The target was a Rieske domain-containing protein from Bacteria candidate phyla.

Target sequence: MHDARASGGGDRGSPPGDGDALAVHDGPPPRLRLQGGDVSRRRVARLEDLPAGQPTLVETEGARVVLSRVNDDVFACSDECAHQGGPLSEGRLAGTRLTCPWHGWMYDLKSGTCLMPSRGGPVVTYPVTIEAGEVWIEVP

Starting antibody Fv, with heavy (HC) and light (LC) chains each numbered sequentially: VH: QVQLVQSGAEVKKPGASVKVSCKASGYTDTDDFMHWVRQAPGQGLEWMGYIFPEDGDTKYNEKFKGKATMTSDTSASTAYMELSSLRSDDTAVYYCARGADGDYDDFAYWGQGTTVTVSS VL: DIVMTQSPSTLSASVGDRVTITCKASQSVDYALAWYQQKPGKAPKLLISDASTLQSGVPSRFSGSGSGTEFTLTISSLQPDDFATYFCQQSDGTPLTFGQGTKLEIK

Modelled complex:
Amino acid sequence: MHDARASGGGDRGSPPGDGDALAVHDGPPPRLRLQGGDVSRRRVARLEDLPAGQPTLVETEGARVVLSRVNDDVFACSDECAHQGGPLSEGRLAGTRLTCPWHGWMYDLKSGTCLMPSRGGPVVTYPVTIEAGEVWIEVP
Amino acid sequence: QVQLVQSGAEVKKPGASVKVSCKASGYTDTDDFMHWVRQAPGQGLEWMGYIFPEDGDTKYNEKFKGKATMTSDTSASTAYMELSSLRSDDTAVYYCARGADGDYDDFAYWGQGTTVTVSS
Amino acid sequence: DIVMTQSPSTLSASVGDRVTITCKASQSVDYALAWYQQKPGKAPKLLISDASTLQSGVPSRFSGSGSGTEFTLTISSLQPDDFATYFCQQSDGTPLTFGQGTKLEIK
């Protein structure tokens, strides 16, 4: 479990959840396909089910994704803190900043950039779109 | 340049409260965290916590939970730290501190310090 | 809490000396280490960020090195203005913590 490949960059997987909360939809994304890999969209939640101001864990295709609702916006990031793999879904959301419960690493959810400590590695983020009250993310 | 100007020295009796202010000026554009740091006489530096003034979010060093309350008034560019139920061992210099652009946790800017003396 | 331990607690030196102050963390803080200078009655002044990055306006005789758990602040040729107390500070995790300080005195 302790793979040192991505040190300060925050690569410490945590246990997977069972039963993905949301099914992958059946159509390809309507956007371009990039060289070296396709990006697909996954429906991961209903907007009305996301509590404002609190992170929500969802699982899709074995990936643990944290959805953070801020007013009418939703941000998506990995559950794995870049520091030592702490569970960001158990963290504190304030504005668009998400703080890991283990050591207090704080991320700007708009960019994934670590704000505190300023030199910290970023958290992985996923593009989000909301269509007819459904939350979609782009997963590689 | 950024300047942090704190309120003046305070002398208090045990059991009282004190509210220290820290006014920021010279900012070009920041939604920066404001930190508070304590230094007891002849002692080292202790981080008390931070506030994000834009939305009032705070993080306290556990040692100071229940003792310190940090607030802000963004219209006045001022952060506040209130100490309650003062005891003689709360006698210290209290600093506000802030990072430079992009450095939220290395303190490039410090207020001049506010001496709080608690004596009977 | 990450404990930062400085050594020595007090250091006597003469103008022109090379001075080294060390800071040890109770667990790795990677490069998240700052150094401050404080003179009596004054706020601390940031000298070094990220273990080795010299701050603007700080004389080049100051340097920092190290990573992980052990860090040093070096003054290559001590000047009269350098007699002060020095603190390290980690920012790898909250609560942010400082070393207990090293008082640099004139011999």
């Amino acid at each position: 479990m302790h793979d040192a490949r991505a040190s300060g960059g925050g690569d410490r997987g945590s246990p997977p959840g069972d039963g993905d909360a949301l099914a992958v939809h059946d159509g390809p994304p309507p956007r371009l396909r990039l060289q070296g890999g396709d990006v697909s969209r996954r429906r991961v939640a209903r907007l009305e089910d996301l509590p404002a101001g609190q992170p929500t864990l969802v699982e899709t295709e074995g990936a643990r994704v944290v959805l953070s609702r801020v007013n009418d916006d939703v941000f998506a990031c990995s559950d794995e803190c870049a520091h030592q793999g702490g569970p960001l879904s158990e963290g504190r959301l304030a504005g668009t900043r998400l703080t890991c419960p283990w050591h207090g690493w704080m991320y700007d959810l708009k960019s994934g950039t670590c704000l505190m400590p300023s030199r910290g590695g970023p958290v992985v983020t996923y593009p989000v779109t909301i269509e007819a009250g459904e939350v979609w993310i782009e997963v590689p | 340049q950024v300047q942090l100007v704190q309120s003046g020295a305070e002398v208090k009796k045990p059991g009282a409260s004190v509210k220290v202010s820290c006014k920021a000026s010279g900012y070009t554009d920041t939604d920066d965290f404001m930190h508070w740091v304590r230094q007891a006489p002849g002692q080292g530096l202790e981080w008390m916590g931070y506030i994000f003034p834009e939305d009032g979010d705070t993080k306290y060093n556990e040692k100071f939970k229940g003792k310190a309350t940090m607030t802000s008034d963004t219209s006045a560019s001022t952060a506040y730290m209130e100490l309650s139920s003062l005891r003689s061992d709360d006698t210290a210099v209290y600093y506000c501190a802030r990072g430079a652009d992009g450095d939220y946790d290395d303190f490039a800017y410090w207020g001049q310090g506010t001496t709080v003396t608690v004596s009977s | 809490d990450i404990v930062m331990t400085q050594s020595p607690s007090t250091l006597s030196a003469s103008v022109g000396d090379r001075v080294t102050i060390t800071c040890k963390a109770s667990q790795s803080v990677d490069y998240a280490l700052a150094w401050y200078q404080q003179k009596p009655g004054k706020a601390p002044k940031l000298l070094i960020s990220d273990a080795s990055t010299l701050q603007s306006g700080v004389p080049s005789r100051f340097s920092g090195s190290g990573s992980g758990t052990e860090f040093t602040l070096t003054i290559s040729s001590l000047q009269p203005d350098d007699f002060a107390t020095y603190f390290c500070q980690q920012s790898d995790g909250t609560p942010l913590t400082f070393g207990q300080g090293t008082k640099l005195e004139i011999k």

All structures and binding effects described here were computed, and none was measured.

## Step 1

The first substitutions were HC F52I/D103N and LC G93S. HC F52 had rested against target R97, while HC D103 only grazed target S118 and LC G93 grazed target H103. With these changes, the binder was predicted to grip the target better, and it became the reference, the design on which subsequent steps were built and against which they were judged.

In a shifted pose, HC I52 reached target M106 as well as R97, and LC S93 settled against target H103. LC T94 added a hydrogen bond to that histidine's backbone, and LC L96 met target M116. Closer packing may have helped, though no single substitution could be credited.

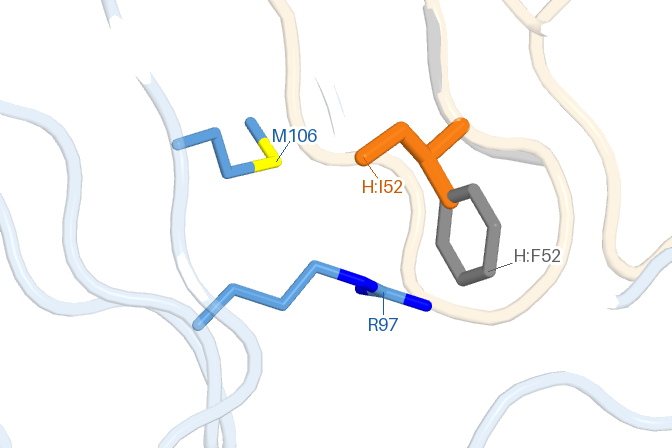
HC F52I beside target R97 and M106, with the old binder laid onto the new pose, the old side chain gray, the new one orange and target residues blue. These views use one predicted model apiece and draw its polar contacts as dashes; the text follows the consensus of the predictions, so the two can differ.

## Step 2

HC D29L/D57V replaced two aspartates. HC D29 had no lasting target contact, whereas HC D57 formed a salt bridge with target R92 and lay against A94. When this pair was applied, predicted binding went down, and the reference stayed.

HC V57 still touched target A94 but could not pair with R92. The pose shifted and the HC T58 backbone hydrogen-bonded to that arginine, probably a poor replacement for a charged partner.

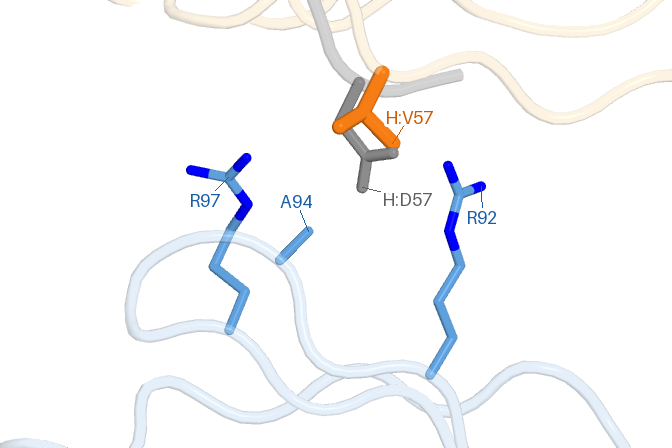
HC D57V with target R92, A94 and R97.

## Step 3

Next came HC F33Y/D57E and LC D92G. HC F33 had leaned on target M106, HC D57 had paired with target R92, and LC D92 had hydrogen-bonded to target H83 and, through its backbone, W105. Computed binding strength seemed far lower than for the reference, so the variant was dropped.

Both HC replacements kept their contacts, but LC G92, lacking a side chain, lost the bond to target H83. The pose also moved, breaking backbone bonds from HC G102 and HC Y104 to target S118. Either loss could have contributed.

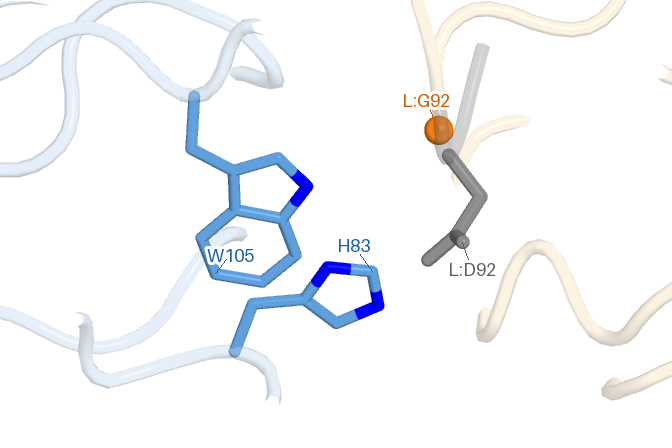
LC D92G with target H83 and W105.

## Step 4

This step combined HC Y50V/E54R with LC S91F. HC Y50 had covered target M106 and M116, while HC E54 and LC S91 merely brushed target R97 and P117, respectively. The modelled interface was plausibly far less stable, and nothing was kept.

HC V50 and HC R54 held no steady contact in the shifted pose, while LC F91 met target R119. Valine was probably too short to replace an aromatic ring over the methionines, and an arginine near target R97 may have added repulsion.

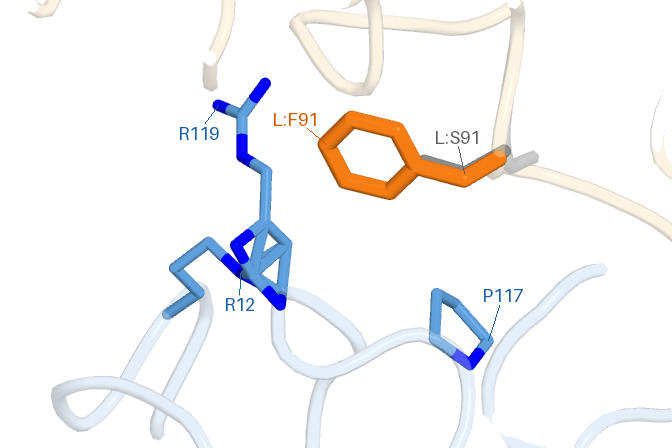
LC S91F with target R12, P117 and R119.

## Step 5

HC F33A/Y104F was tried with LC T94P. HC F33 had touched target M106, HC Y104 had contacted target L115 and S118, and LC T94 had hydrogen-bonded to the backbone of target H103. With this set, the binder was predicted to grip far worse, and the reference stood.

HC A33 lost contact, the pose moved, and HC F104 lay against target R97, M106, L115 and M116. LC P94 lost the bonds to target H103, as proline has neither a backbone NH nor a hydroxyl. Those missing bonds and the missing HC F33 ring were both plausible causes.

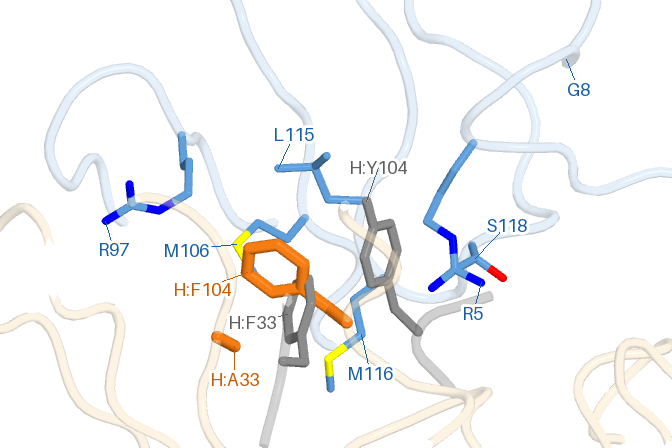
HC F33A/Y104F with target residues including R97, M106, L115, M116 and S118.

## Step 6

HC Y104F returned, now with LC A32Y. HC Y104 had rested on target L115 with a backbone bond to S118, and LC A32 had reached only target R119. With the pair applied, predicted binding went up, making this the new reference.

LC Y32 spread across target W105, P117, R119 and G120. HC F104 kept target L115, though its bond to S118 lapsed in the shifted pose, as did the contact of LC L96 with target M116. The tyrosine probably covered surface that alanine had left open, but its effect was not isolated.

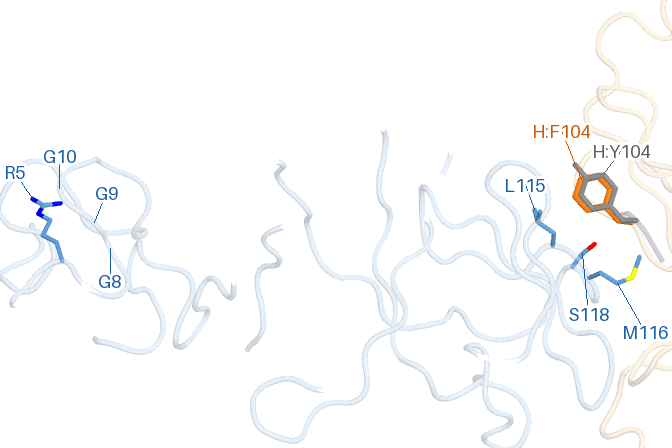
HC Y104F with target residues including L115, M116 and S118.

## Step 7

HC I52F was combined with LC D92E/L96F. HC I52 had touched target R97 and M106, LC D92 had bonded to target H83 and W105, and LC L96 had no steady partner. Computed binding strength seemed about level with the reference, which was retained.

HC F52 kept only target R97. LC E92 preserved its bonds and pressed against target H83. LC F96 and HC H35 both met target M116, while HC D105 left it. Gains and losses may have cancelled.

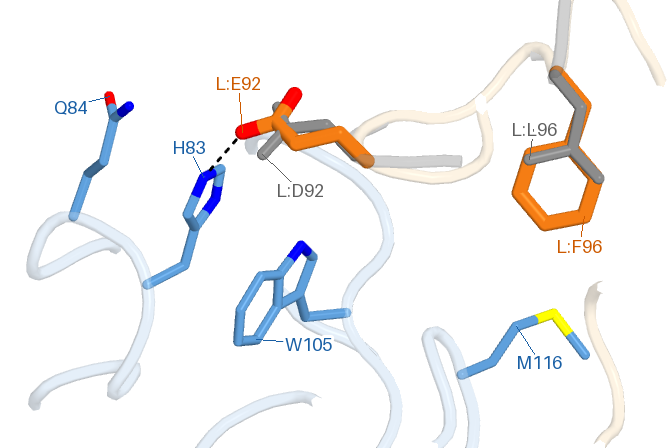
LC D92E/L96F with target H83, Q84, W105 and M116.

## Step 8

HC D106T accompanied LC D92E. HC D106 had made no lasting contact, and LC D92 had bonded to target H83 and W105. The modelled interface was plausibly less stable afterward, so neither substitution was carried forward.

HC T106 also stayed out of contact, while LC E92 kept the bonds and added packing against target H83. These contacts did not explain the decline.

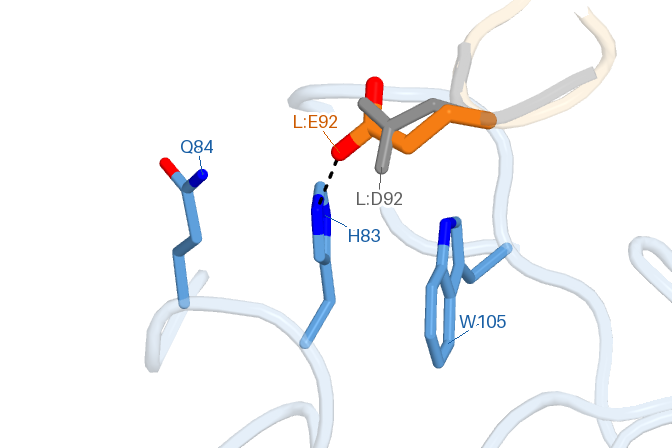
LC D92E with target H83, Q84 and W105.

## Step 9

Here HC D29F joined LC D92E/L96F. Of the old residues, only LC D92 had steadily engaged the target, at H83 and W105. With these substitutions, the binder was predicted to grip far worse, and they were discarded.

HC F29 found no partner, LC E92 behaved as before, and LC F96 reached target M116. HC E54 even gained a salt bridge to target R97. Nothing in the contacts accounted for so large a drop, a reminder that added contacts need not improve a prediction.

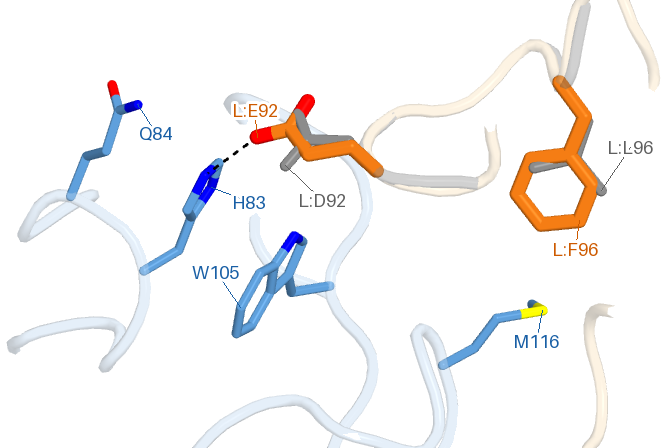
LC D92E/L96F with target H83, Q84, W105 and M116, the old binder laid onto the new pose.

## Step 10

HC D57S was paired with LC S93F. In this reference, HC D57 had formed salt bridges with target R92 and R97, and LC S93 had lain against target H103. When the pair was applied, predicted binding went down sharply, leaving the reference unchanged.

HC S57 only skimmed target A94 and R97, while LC F93 touched target H83 and H103. HC D31 and HC E54 picked up target R97, but nothing replaced the bridge to R92. That loss may have mattered, although the bulky LC F93 could have shared the blame.

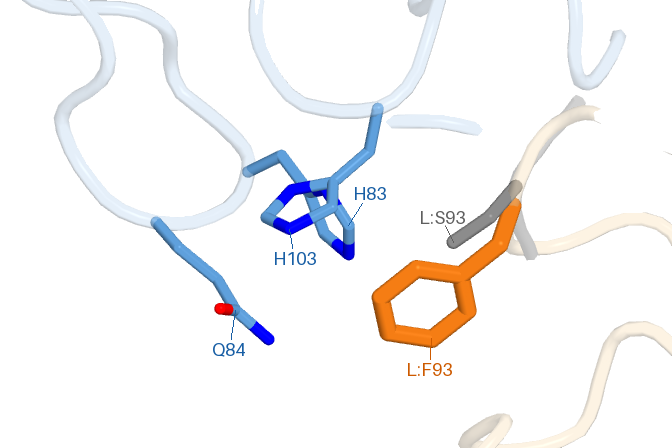
LC S93F with target H83, Q84 and H103.

## Step 11

HC D29F/I52F was tried with LC L96F. HC I52 had contacted target R97 and M106, and the other two residues had no steady partners. Computed binding strength seemed higher than for the reference, and this variant took its place.

HC F52 lay against target R97, LC F96 and HC H35 met target M116, and HC F29 stayed out of contact. Enclosing the methionine with rings may have helped, but LC F96 had not sufficed in steps 7 and 9. Both had included LC D92E, suggesting that glutamate carried a cost, though no comparison isolated it.

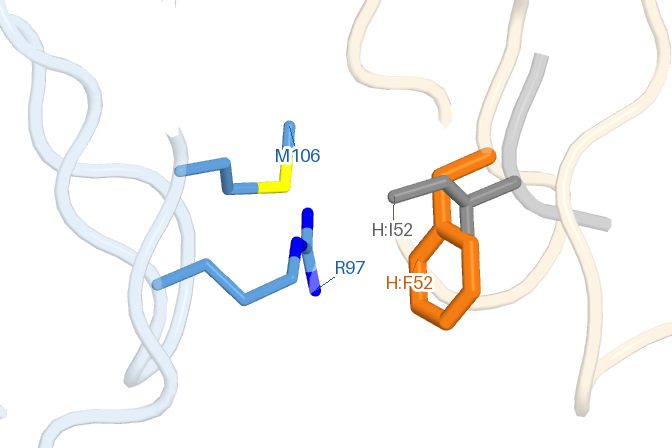
HC I52F with target R97 and M106.

## Step 12

LC Y32L/D92Y altered two neighbors of target W105. LC Y32 had also covered target P117, R119 and G120, and LC D92 had bonded to target H83. The modelled interface was plausibly far less stable, and the pair was set aside.

LC L32 kept target P117 and R119 but lost W105 and G120. LC Y92 retained the old bonds, added one to target Q84 and leaned on H83 and W105. Leucine probably could not match the broad face of the ring, and the new tyrosine may have had its own cost.

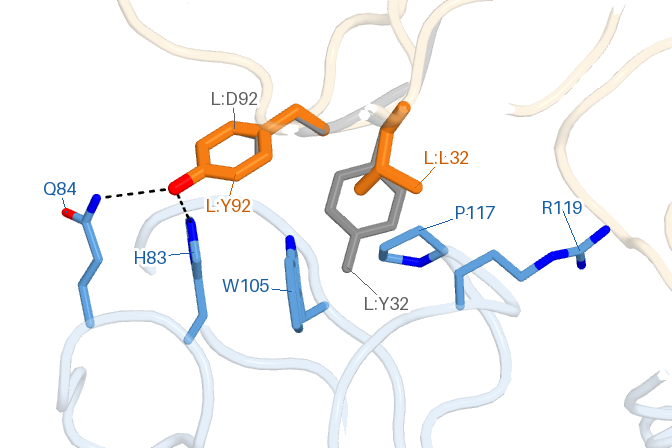
LC Y32L/D92Y with target H83, Q84, W105, P117 and R119, the old binder laid onto the new pose.

## Step 13

HC Y50R/D57H came with LC S91I. HC Y50 had covered target M106 and M116, HC D57 had engaged target R92 and A94, and LC S91 had grazed target P117. With these changes, the binder was predicted to grip far worse, and the reference remained.

The modelled pose was too uncertain to assign contacts. On chemical grounds, putting a charge against methionines and removing an acid beside an arginine were both likely to be unfavorable.

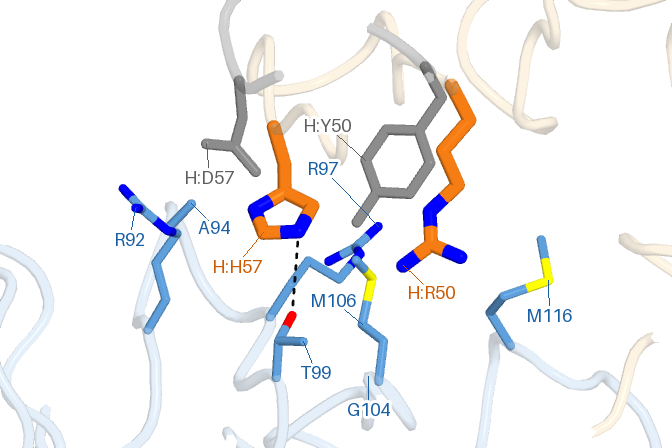
HC Y50R/D57H with target residues including R92, A94, R97, M106 and M116.

## Step 14

HC F104Y was combined with LC D92Y/S93G. HC F104 had contacted target L115 and S118, LC D92 had bonded to target H83 and W105, and LC S93 had rested on target H103. Once these were applied, predicted binding fell steeply, and none was kept.

HC Y104 preserved its contacts, LC Y92 again added a bond to target Q84, and LC G93 nearly lost target H103. The contacts hardly explained the size of the drop. Since step 12 shared LC D92Y, losing that small acidic side chain was a reasonable suspect.

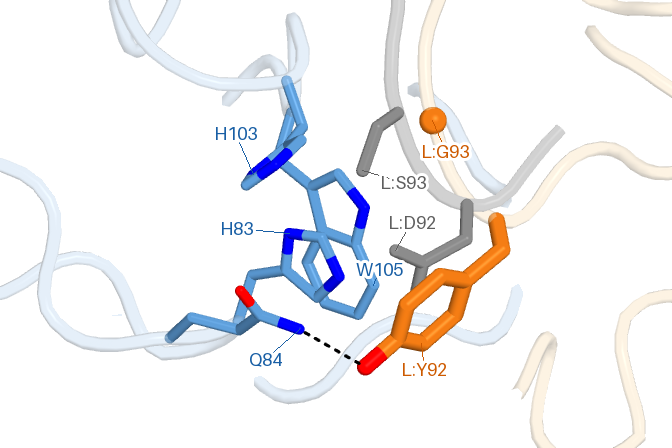
LC D92Y/S93G with target H83, Q84, H103 and W105.

## Step 15

LC D92E/S93G changed the aspartate bonded to target H83 and W105 and the serine beside target H103. Computed binding strength seemed lower than for the reference, which stayed in place.

LC E92 kept its bonds, while LC G93 only brushed target H103. Glycine may have cost packing and loosened the loop. The decline was milder than in step 14, perhaps because glutamate kept the charge, although the variants also differed at HC position 104.

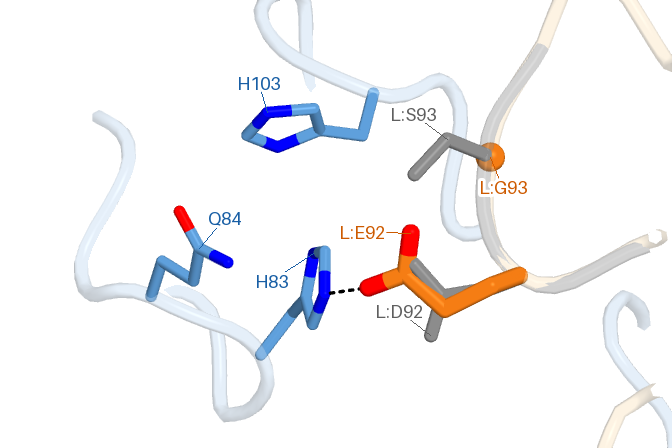
LC D92E/S93G with target H83, Q84 and H103, the old binder laid onto the new pose.

## Step 16

HC F52Y/D105F was tried with LC S93F. HC F52 had touched target R97 and LC S93 target H103, while HC D105 had sat against target P117 and hydrogen-bonded to the backbone and side chain of S118. The modelled interface was plausibly far less stable, so the variant was dropped.

No reliable pose emerged. A phenylalanine side chain cannot reproduce the hydrogen bonds of HC D105, which offered one possible explanation.

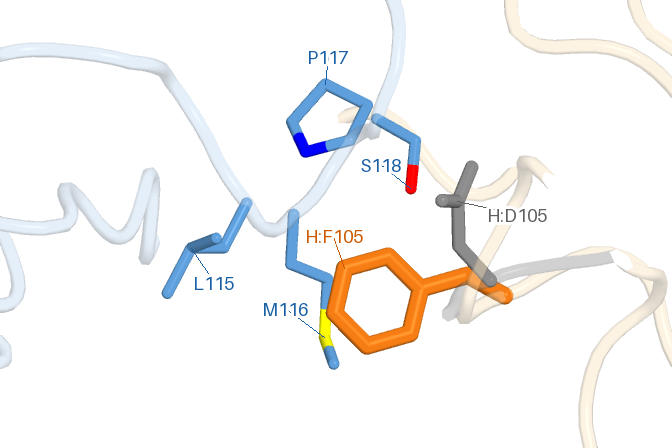
HC D105F with target L115, M116, P117 and S118, the variant laid onto the earlier design's pose.

## Step 17

HC F52Y/D57I/D105E replaced residues that had engaged, in turn, target R97, target R92 and A94, and target P117 and S118. With this set, the binder was predicted to grip far worse, and the reference held.

HC Y52 only grazed target R97, and HC I57 touched target A94 and R97 without a salt bridge. HC E105 kept its bonds, but packing against target L115, M116 and G120 thinned elsewhere. The lost charge pair probably hurt, and the longer glutamate may have displaced its neighbors.

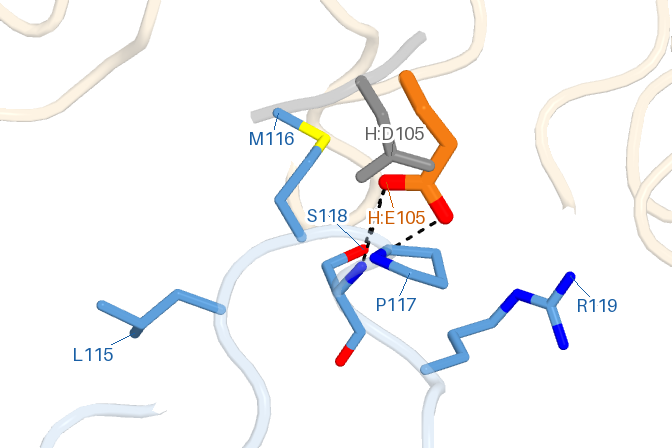
HC D105E with target L115, M116, P117, S118 and R119.

## The resulting design

The best design came from step 11 and was predicted to bind far better than the start. It carried HC D29F/D103N/Y104F and LC A32Y/G93S/L96F, with HC position 52 back at phenylalanine.

Final sequence: VH: QVQLVQSGAEVKKPGASVKVSCKASGYTFTDDFMHWVRQAPGQGLEWMGYIFPEDGDTKYNEKFKGKATMTSDTSASTAYMELSSLRSDDTAVYYCARGADGNFDDFAYWGQGTTVTVSS VL: DIVMTQSPSTLSASVGDRVTITCKASQSVDYYLAWYQQKPGKAPKLLISDASTLQSGVPSRFSGSGSGTEFTLTISSLQPDDFATYFCQQSDSTPFTFGQGTKLEIK

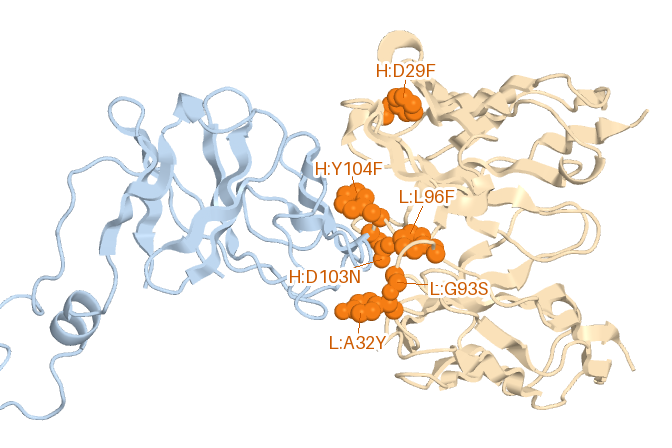
The whole final complex, with the target pale blue, the binder pale orange and side chains that differ from the start as orange spheres.

## What the predictions favored

The predictions favored rings around the target's methionines: HC F33 and HC Y50 over M106 and M116, with HC H35 and LC F96 also against M116. They likewise favored HC F104 on target L115 and a broad aromatic, LC Y32, across target W105, P117, R119 and G120. HC position 52 accepted phenylalanine or isoleucine beside target R97, while HC F29 had no evident interface role.

At the polar sites, they favored aspartates: HC D57 for target R92, HC D105 for target S118 and LC D92 for target H83. HC D55 and LC D50, never varied, paired with target R97 and R119. Small hydroxyl-bearing residues, LC S93 and LC T94, suited the surface at target H103.

Because substitutions always came in groups, these preferences remained inferences. The predictions argued against shrinking the rings at HC 33, HC 50 or LC 32, placing charge against the methionines, and using glycine or phenylalanine at LC 93 or proline at LC 94. They also discouraged replacing HC D57, HC D105 or LC D92, where even glutamate never appeared in an improved design.